The nanobody in this run covered a patch of a DUF3892 domain-containing protein where isoleucine-rich strands sit among acidic side chains, bordered by loops and short stretches of helix. All structures and binding effects here were computed, not measured, and may be mistaken.

Target: MEVENMTNRNGNKVPNQFIIIDDDENILFQSYNTIIAKIDGKNGKIFLDANYWDYSKTTGKYRNIFLNESKKETEKKIKSGEYELVDLN

Starting nanobody: QVQLQESGGGSVQAGGSLRLSCVASGSSFIIFFTDWYRQAPGKQRELVAGITIFGRTKYGDFVKGRFTISRDNAKNTVYLQMDSLKPEDTAVYYCAARARDENGYYREYWGHGTQVTVSS

Predicted structure:
Amino acid sequence: MEVENMTNRNGNKVPNQFIIIDDDENILFQSYNTIIAKIDGKNGKIFLDANYWDYSKTTGKYRNIFLNESKKETEKKIKSGEYELVDLN
Amino acid sequence: QVQLQESGGGSVQAGGSLRLSCVASGSSFIIFFTDWYRQAPGKQRELVAGITIFGRTKYGDFVKGRFTISRDNAKNTVYLQMDSLKPEDTAVYYCAARARDENGYYREYWGHGTQVTVSS
């Protein structure tokens, strides 16, 4: 398992926002102590935590950086089923 | 889109060395995994080595310490140093990357391959 702080758009490390690569090649975004998003690194499937994916402005900001998209784009992908809402915590 | 270009292939005598390069280019992308595969005629493509965005490496069993994967983030380049080459290492070597592109899609991208030929 590897854990690193997220880098903001200015190239600086951001406290309490983490990217995790686990031993199964999953890529996780963790905000503070909460897993927000998961990418299955083998098949590309994307999961968002049903309760916390849009919990706060801070979570939303760094989720958008992680997913490289806006909240509106994320909402469309949830609605279409491209992103799956699950319990990641 | 992410584009990958391999280089550094060629012909070498058994026991020799080659260094392969994989250069990534494109608009706004994040590569999480870069892997080298190889495929000889009539054989299945097999994993040679992989490296994560954070630098953790993995190797196919047949490598047995002869190859080293590394990266240079400033150049968007991943290297495969191949030492103690054997005739059975003769193959086309492919670079593959799993990445989020500029549109937020997570996909696997492949280079076109580079030929490595090892003579007795």
């Amino acid at each position: 398992m590897e854990v690193e702080n997220m880098t903001n758009r200015n190239g600086n490390k951001v406290p309490n926002q983490f990217i995790i690569i686990d031993d199964d090649e999953n890529i996780l975004f963790q905000s503070y102590n909460t897993i927000i998003a998961k990418i299955d690194g083998k098949n590309g499937k994307i999961f968002l935590d049903a309760n916390y994916w849009d919990y706060s402005k801070t979570t939303g900001k760094y989720r958008n950086i992680f997913l490289n998209e806006s909240k509106k784009e994320t909402e469309k992908k949830i609605k279409s089923g491209e992103y799956e809402l699950v319990d990641l915590n | 889109q992410v584009q990958l270009q391999e280089s550094g292939g060629g012909s070498v005598q058994a026991g020799g060395s080659l260094r392969l390069s994989c250069v990534a280019s494109g608009s706004s992308f994040i590569i999480f995994f870069t892997d080298w595969y190889r495929q000889a005629p009539g054989k299945q493509r097999e994993l040679v080595a992989g490296i994560t965005i954070f630098g953790r490496t993995k190797y196919g069993d047949f490598v047995k310490g002869r190859f080293t994967i590394s990266r240079d983030n400033a150049k968007n380049t991943v290297y495969l140093q191949m030492d103690s080459l054997k005739p059975e290492d003769t193959a086309v070597y492919y670079c593959a990357a799993r990445a989020r592109d500029e549109n937020g899609y997570y996909r696997e991208y492949w280079g076109h391959g580079t030929q490595v030929t090892v003579s007795s």

Numbering is sequential along each chain, not by an antibody scheme. In the starting model, the binder's CDR1 lay over target Ile21 and Ile27, CDR2 met the strand carrying Glu2 and Glu4, and CDR3 reached from Glu25 past Ile39 to Leu67 and Asn68. Each step made two binder substitutions and was compared with the parent sequence, meaning the best design up to then.

## Step 1: F32I and F33Y

With F32I and F33Y, the nanobody was predicted to bind far worse. In CDR1, Phe32 had packed on target Ile27, and Phe33 on target Ile21, Glu25 and Ile27. The variant had no reliable pose, so its contacts are unknown. Losing one ring and adding a hydroxyl to the other may have spoiled this greasy fit.

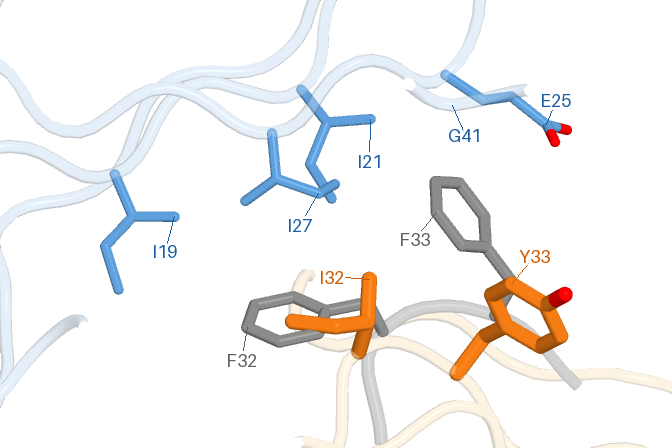
F32I and F33Y near target Ile21, Glu25 and Ile27, with old side chains in gray, new ones in orange and target residues in blue. In every panel, a dashed line is a polar contact in that particular model; the text follows the consensus of the predictions, so the two can differ.

## Step 2: K58R and Y106K

K58R with Y106K ranked much lower. Arg58 in CDR2 kept the lysine's salt bridge to target Glu25. In CDR3, Tyr106 had rested on target Ile27, Ile39, Gly41 and Gly44 and hydrogen-bonded to the Gly41 backbone, whereas Lys106 found no stable contact. Binder Tyr105 picked up both isoleucines, but apparently could not compensate.

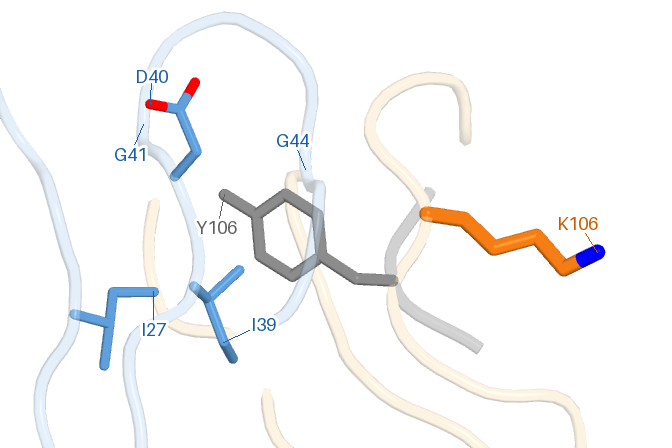
Y106K beside target Ile27, Ile39, Gly41 and Gly44.

## Step 3: G55D and Y106D

Computed binding fell sharply with G55D and Y106D, and no dependable pose emerged. Gly55 in CDR2 had only grazed target Glu2, which an aspartate could repel. Asp106 would put a short, charged group where a ring had covered isoleucines.

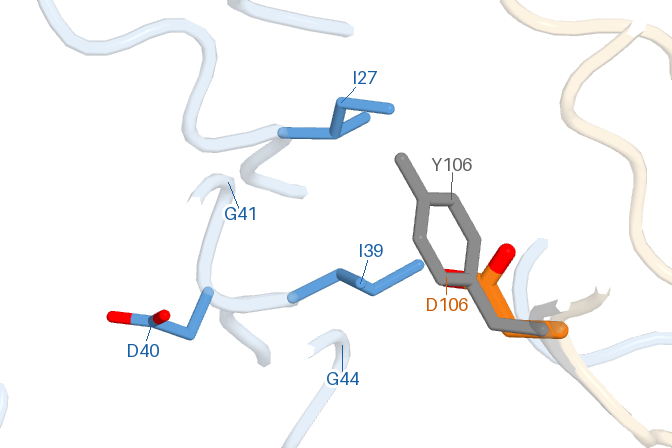
Y106D with target Ile27, Ile39 and Asp40.

## Step 4: R98P and Y106R

The calculation strongly disfavored R98P with Y106R, leaving the pose uncertain. Arg98 in CDR3 had formed a salt bridge with target Glu25 and a hydrogen bond to the target's Gly41 backbone. Proline can supply neither, and Arg106 would bring charge to a nonpolar surface.

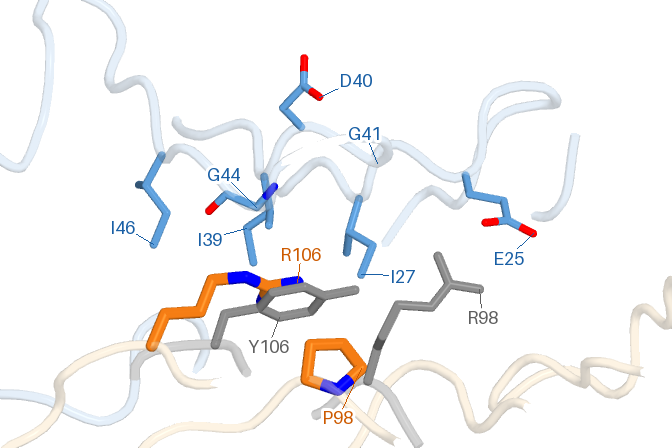
R98P and Y106R near target Glu25, Ile27, Ile39 and Gly41.

## Step 5: R98I and E102Q

R98I and E102Q were predicted to destabilize the complex severely, with no trustworthy pose. Glu102 in CDR3 had merely brushed target Asn68, so the likelier cause was isoleucine's inability to replace the polar bonds of Arg98.

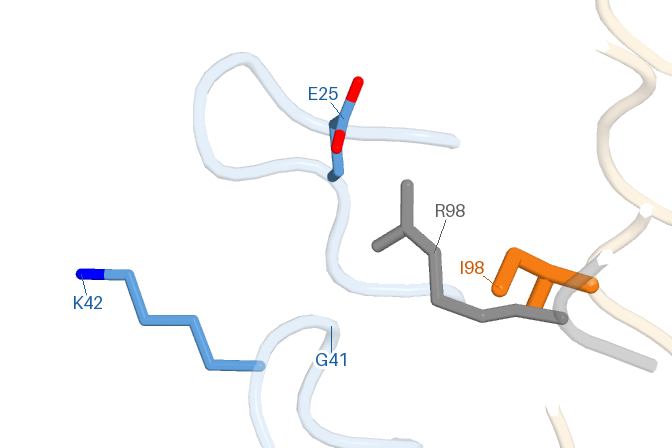
R98I next to target Glu25, Gly41 and Lys42.

## Step 6: F32N and I53V

The F32N, I53V variant ranked far lower and could not be placed reliably. Ile53 in CDR2 had hardly touched target Ile21, and valine is a modest trim. Small, polar asparagine seems the bigger change, being a poor stand-in for Phe32 against target Ile27.

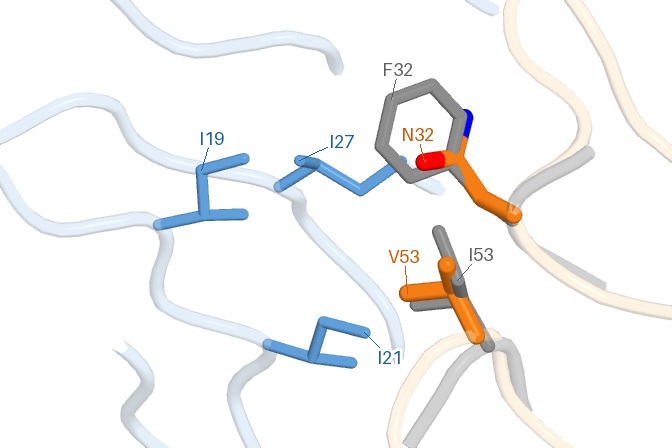
F32N and I53V with target Ile19, Ile21 and Ile27.

## Step 7: F33N and F54K

Combining F33N and F54K sent computed binding steeply down. Phe54 in CDR2 had spanned target Glu2, Glu4, Ile19 and Ile21, sharing Ile21 with Phe33. Lysine might suit the glutamates, but removing both rings probably left the isoleucines poorly covered. No clear pose remained.

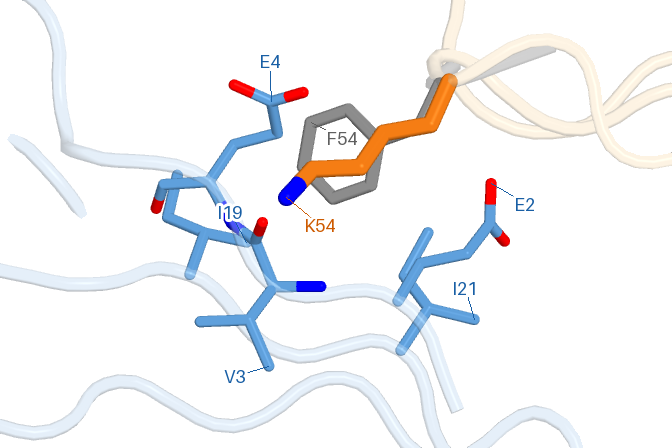
F54K, with the variant laid onto the earlier design's pose, near target Glu2, Glu4, Ile19 and Ile21.

## Step 8: R56Y and D101S

R56Y with D101S ranked about level with the parent sequence and was not kept. Tyr56 in CDR2 still packed on target Glu2, but lacked the arginine's backbone hydrogen bond to it and its salt bridges to target Glu2 and Asp23. Ser101 in CDR3 only skimmed target Asn68, where Asp101 had made a backbone hydrogen bond. These polar bonds seemed dispensable, perhaps because water competes well for them.

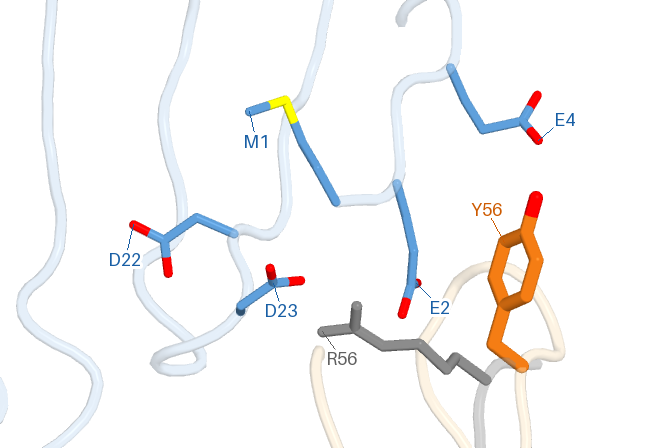
R56Y beside target Glu2, Glu4 and Asp23.

## Step 9: G55Y and G104M

G55Y and G104M gave a design predicted to bind much worse, without a credible pose. Binder Gly55 had lain lightly against target Glu2, and Gly104 in CDR3 against target residues including Leu67, Asn68 and Glu69. Such faint contacts do not explain the drop.

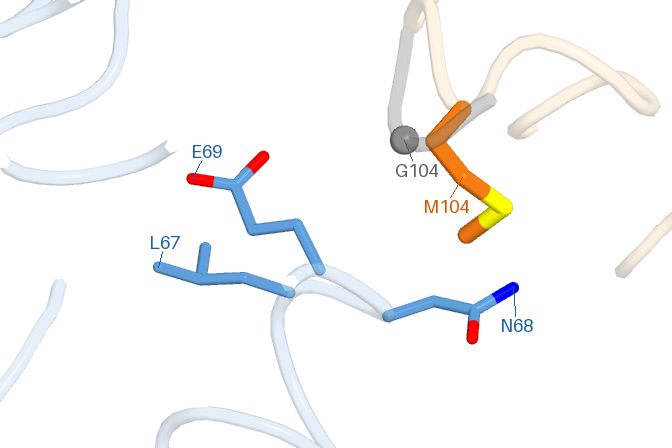
G104M near target Leu67, Asn68 and Glu69.

## Step 10: N103F and Y106D

N103F plus Y106D was heavily disfavored by the calculation, and its pose was unresolved. Asn103 in CDR3 had only skirted target Asn68 and Lys77. As in step 3, suspicion falls on aspartate replacing the well-packed Tyr106.

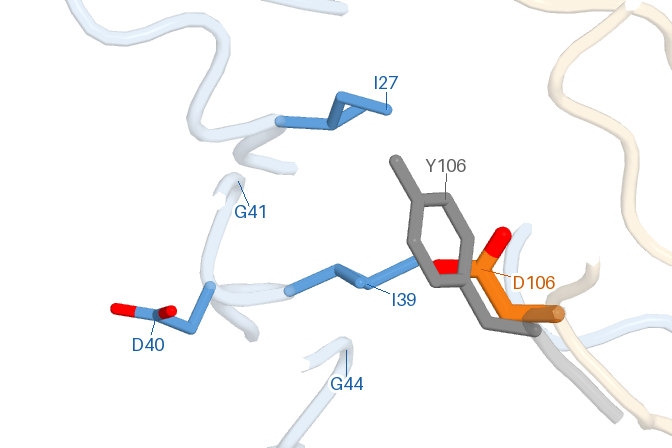
Y106D against target Ile27, Ile39 and Gly41.

## Step 11: S28N and Y106T

A large fall in computed binding followed S28N and Y106T, with no convincing pose. Ser28 in CDR1 had made just a glancing contact with target Asn68. Threonine is probably too short to cover target Ile27 and Ile39 as Tyr106 had.

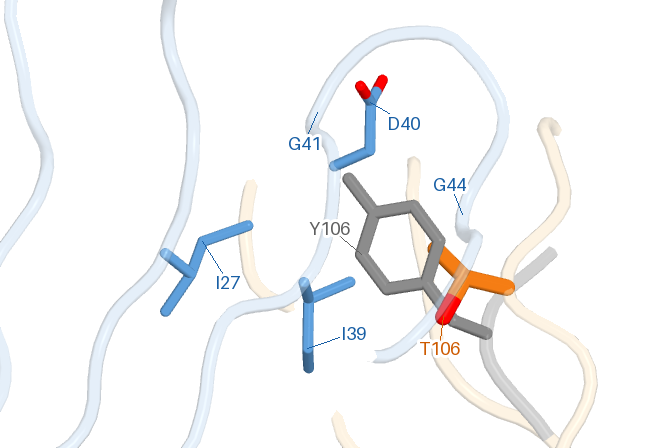
Y106T with target Ile27, Ile39 and Gly44.

## Step 12: G104L and Y106H

G104L together with Y106H ranked far below the parent sequence and gave no firm pose. Leucine added bulk where Gly104 had grazed target Leu67 and Asn68. Histidine kept a ring at 106, but a smaller, more polar one that may suit isoleucines poorly.

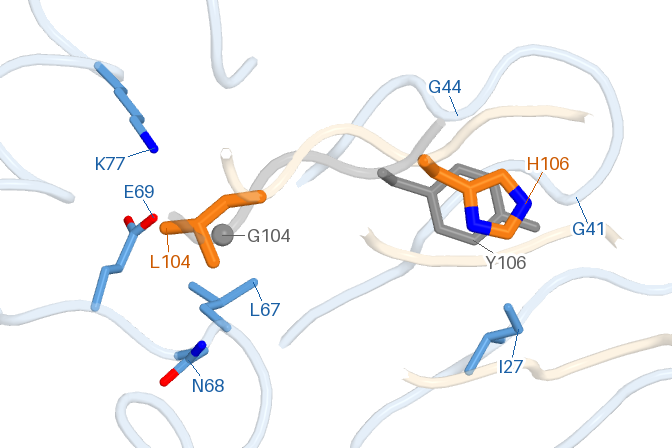
G104L and Y106H near target Ile27, Gly41, Leu67 and Asn68.

## Step 13: S28N and G104Y

With S28N and G104Y, the design was predicted to bind better and became the parent sequence. Ser28 and Gly104 had touched the target lightly, and neither replacement held a persistent contact. Instead, binder Tyr105 gained packing on target Ile46 and Leu67, while binder Arg100 lost its packing on Leu67.

The benefit may have come indirectly, from CDR3 settling differently, though neither substitution can be credited alone. Bulk at 104 was evidently not enough to explain steps 9 and 12.

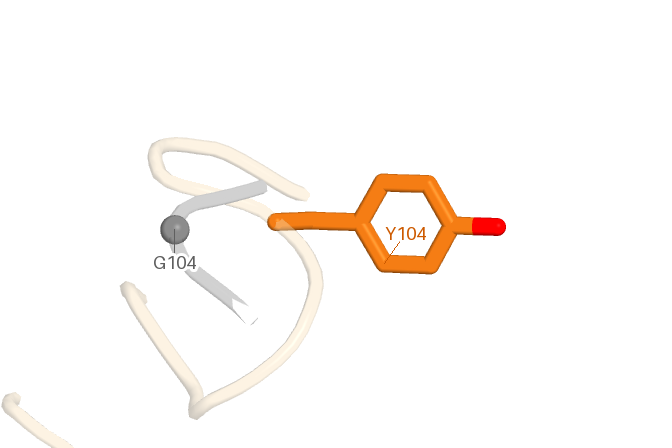
G104Y, with the old binder laid onto the new pose and no target residue close enough to be drawn.

## Step 14: F33R and K58H

F33R and K58H were predicted to destabilize the complex greatly, and the pose became unreliable. Arginine could in principle pair with target Glu25, but would sacrifice the Phe33 ring on target Ile21 and Ile27. Histidine, mostly uncharged, would probably weaken the salt bridge Lys58 had made to Glu25.

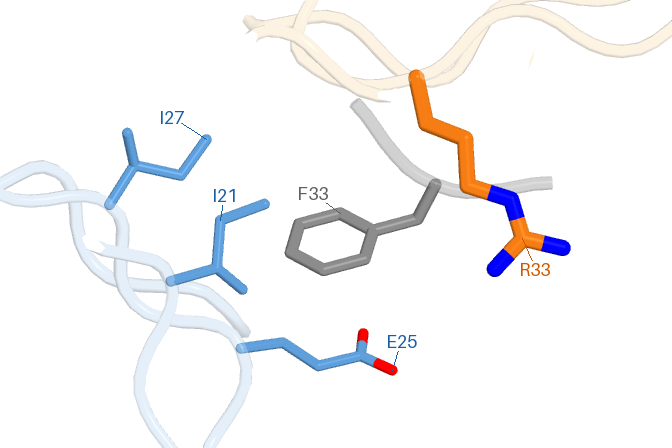
F33R beside target Ile21, Glu25 and Ile27.

## Step 15: F33Y and I53T

The variant carrying F33Y and I53T ranked much lower, lacking a settled pose. Both added a hydroxyl near target Ile21, which Phe33 had packed on and Ile53 had grazed. With step 1, this suggests that even tyrosine fits poorly at 33, although it was never tested alone.

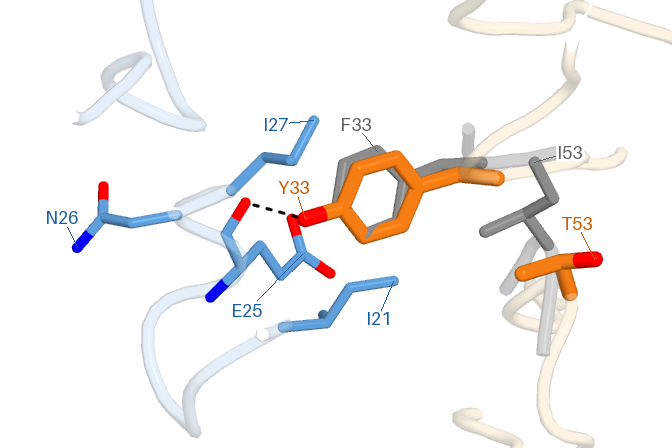
F33Y and I53T with target Ile21, Glu25 and Ile27.

## Step 16: F54I and Y106T

Computed binding went far down for F54I with Y106T, and no pose could be trusted. Isoleucine stays hydrophobic but lacks the broad face Phe54 had laid over target Ile19 and Ile21. Threonine at 106 had already accompanied a large drop, so the cost of F54I itself is unclear.

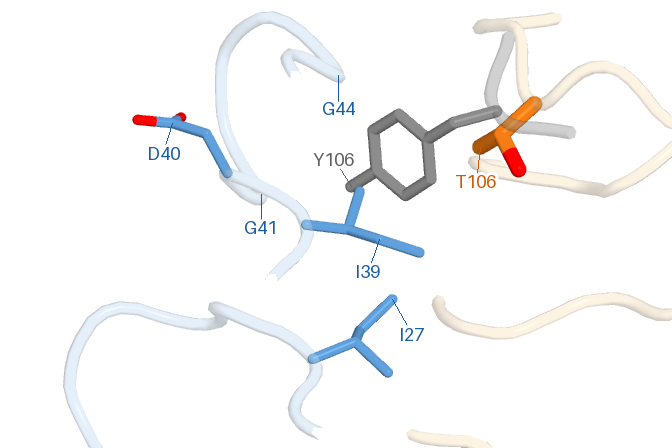
Y106T, with the variant laid onto the earlier design's pose, near target Ile27, Ile39 and Gly41.

## Step 17: R56K and Y106F

The calculation favored R56K with Y106F, and both were carried forward. Lys56 kept the arginine's packing and backbone hydrogen bond with target Glu2, and made a salt bridge to target Asp23 that the parent sequence lacked. Phe106 retained the packing on target Ile27, Ile39, Gly41 and Gly44 without the hydrogen bond, suggesting that the ring mattered more than the hydroxyl.

Binder Tyr104 also gained packing on target Asn68, while Tyr105 lost its packing on target Ile46 and Leu67. The gain cannot be assigned to one substitution.

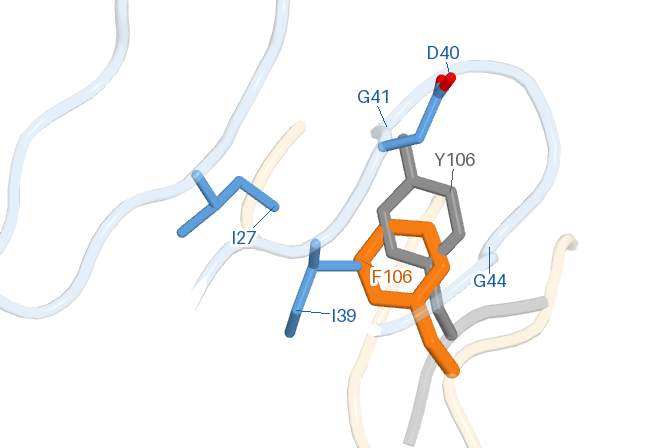
Y106F against target Ile27, Ile39, Gly41 and Gly44.

## Step 18: R98L and Y105E

R98L and Y105E yielded a design predicted to bind far worse, with no assured pose. Tyr105 had by then only brushed target Glu82, which glutamate might repel. Leucine, like proline and isoleucine earlier, could not reproduce the bonds from Arg98 to target Glu25 and Gly41.

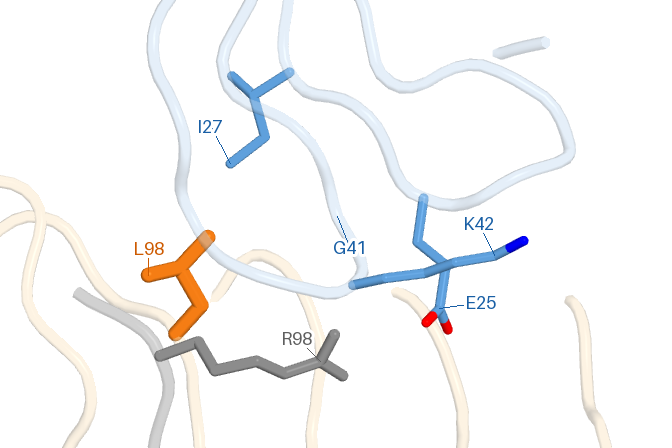
R98L near target Glu25, Gly41 and Lys42.

## Step 19: T52R and F106Q

T52R paired with F106Q ranked much lower. In CDR2, Arg52 still packed on target Glu2 but traded the threonine's hydrogen bond there for a salt bridge to target Glu25. Gln106 only grazed target Ile27 and Asp40, giving up the ring's packing, and binder Lys56 lost its backbone hydrogen bond. The new salt bridge apparently could not offset these losses.

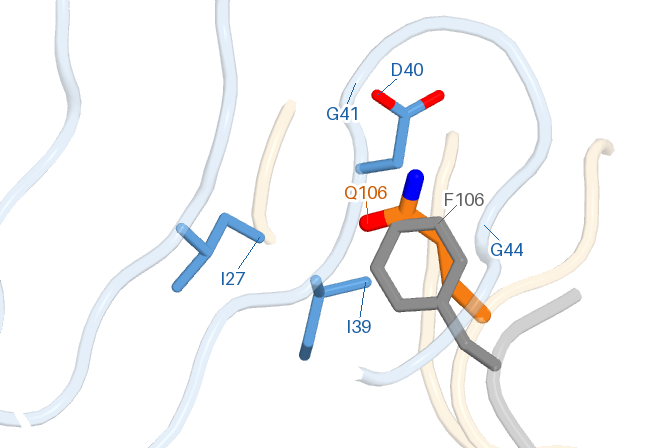
F106Q with target Ile27, Ile39 and Asp40.

## What the predictions favor

The best design came from step 17 and carried S28N, R56K, G104Y and Y106F. It ranked higher than the start, with a confidently modelled interface.

Final nanobody: QVQLQESGGGSVQAGGSLRLSCVASGSNFIIFFTDWYRQAPGKQRELVAGITIFGKTKYGDFVKGRFTISRDNAKNTVYLQMDSLKPEDTAVYYCAARARDENYYFREYWGHGTQVTVSS

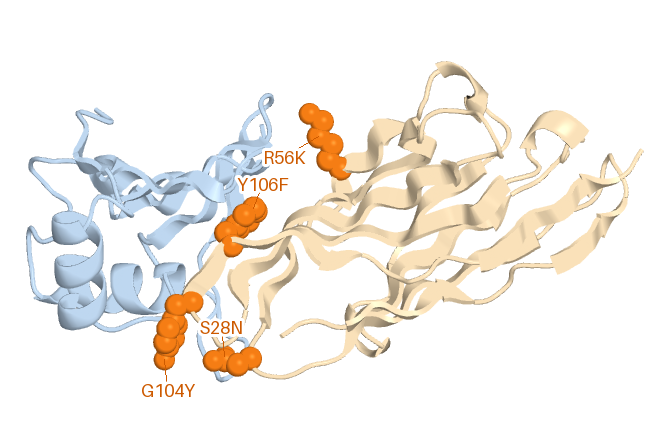
The whole final complex, with the target in pale blue, the binder in pale orange and side chains that differ from the start as orange spheres.

The predictions favor broad, nonpolar rings over the target's isoleucines: binder Phe32 and Phe33 around Ile27 and Ile21, Phe54 over Ile19 and Ile21, and phenylalanine or tyrosine at 106 across Ile27, Ile39 and the nearby glycines.

Around that core, they favor positive charge facing target Glu25, from binder Arg98 and Lys58, with Arg98 also bonding to the Gly41 backbone. Binder Thr52 hydrogen-bonded to target Glu2, while position 56 was more forgiving, accepting arginine, lysine or tyrosine. At the other edge of the final model, binder Arg100 held target Leu67 and Glu69, and Tyr104 packed on target Asn68 and Glu69.

Because substitutions came in pairs, single-position lessons remain inferences. Still, the predictions argue against replacing the phenylalanines at 32, 33 and 54, putting small, polar or charged side chains at 106, or exchanging Arg98 for a nonpolar residue.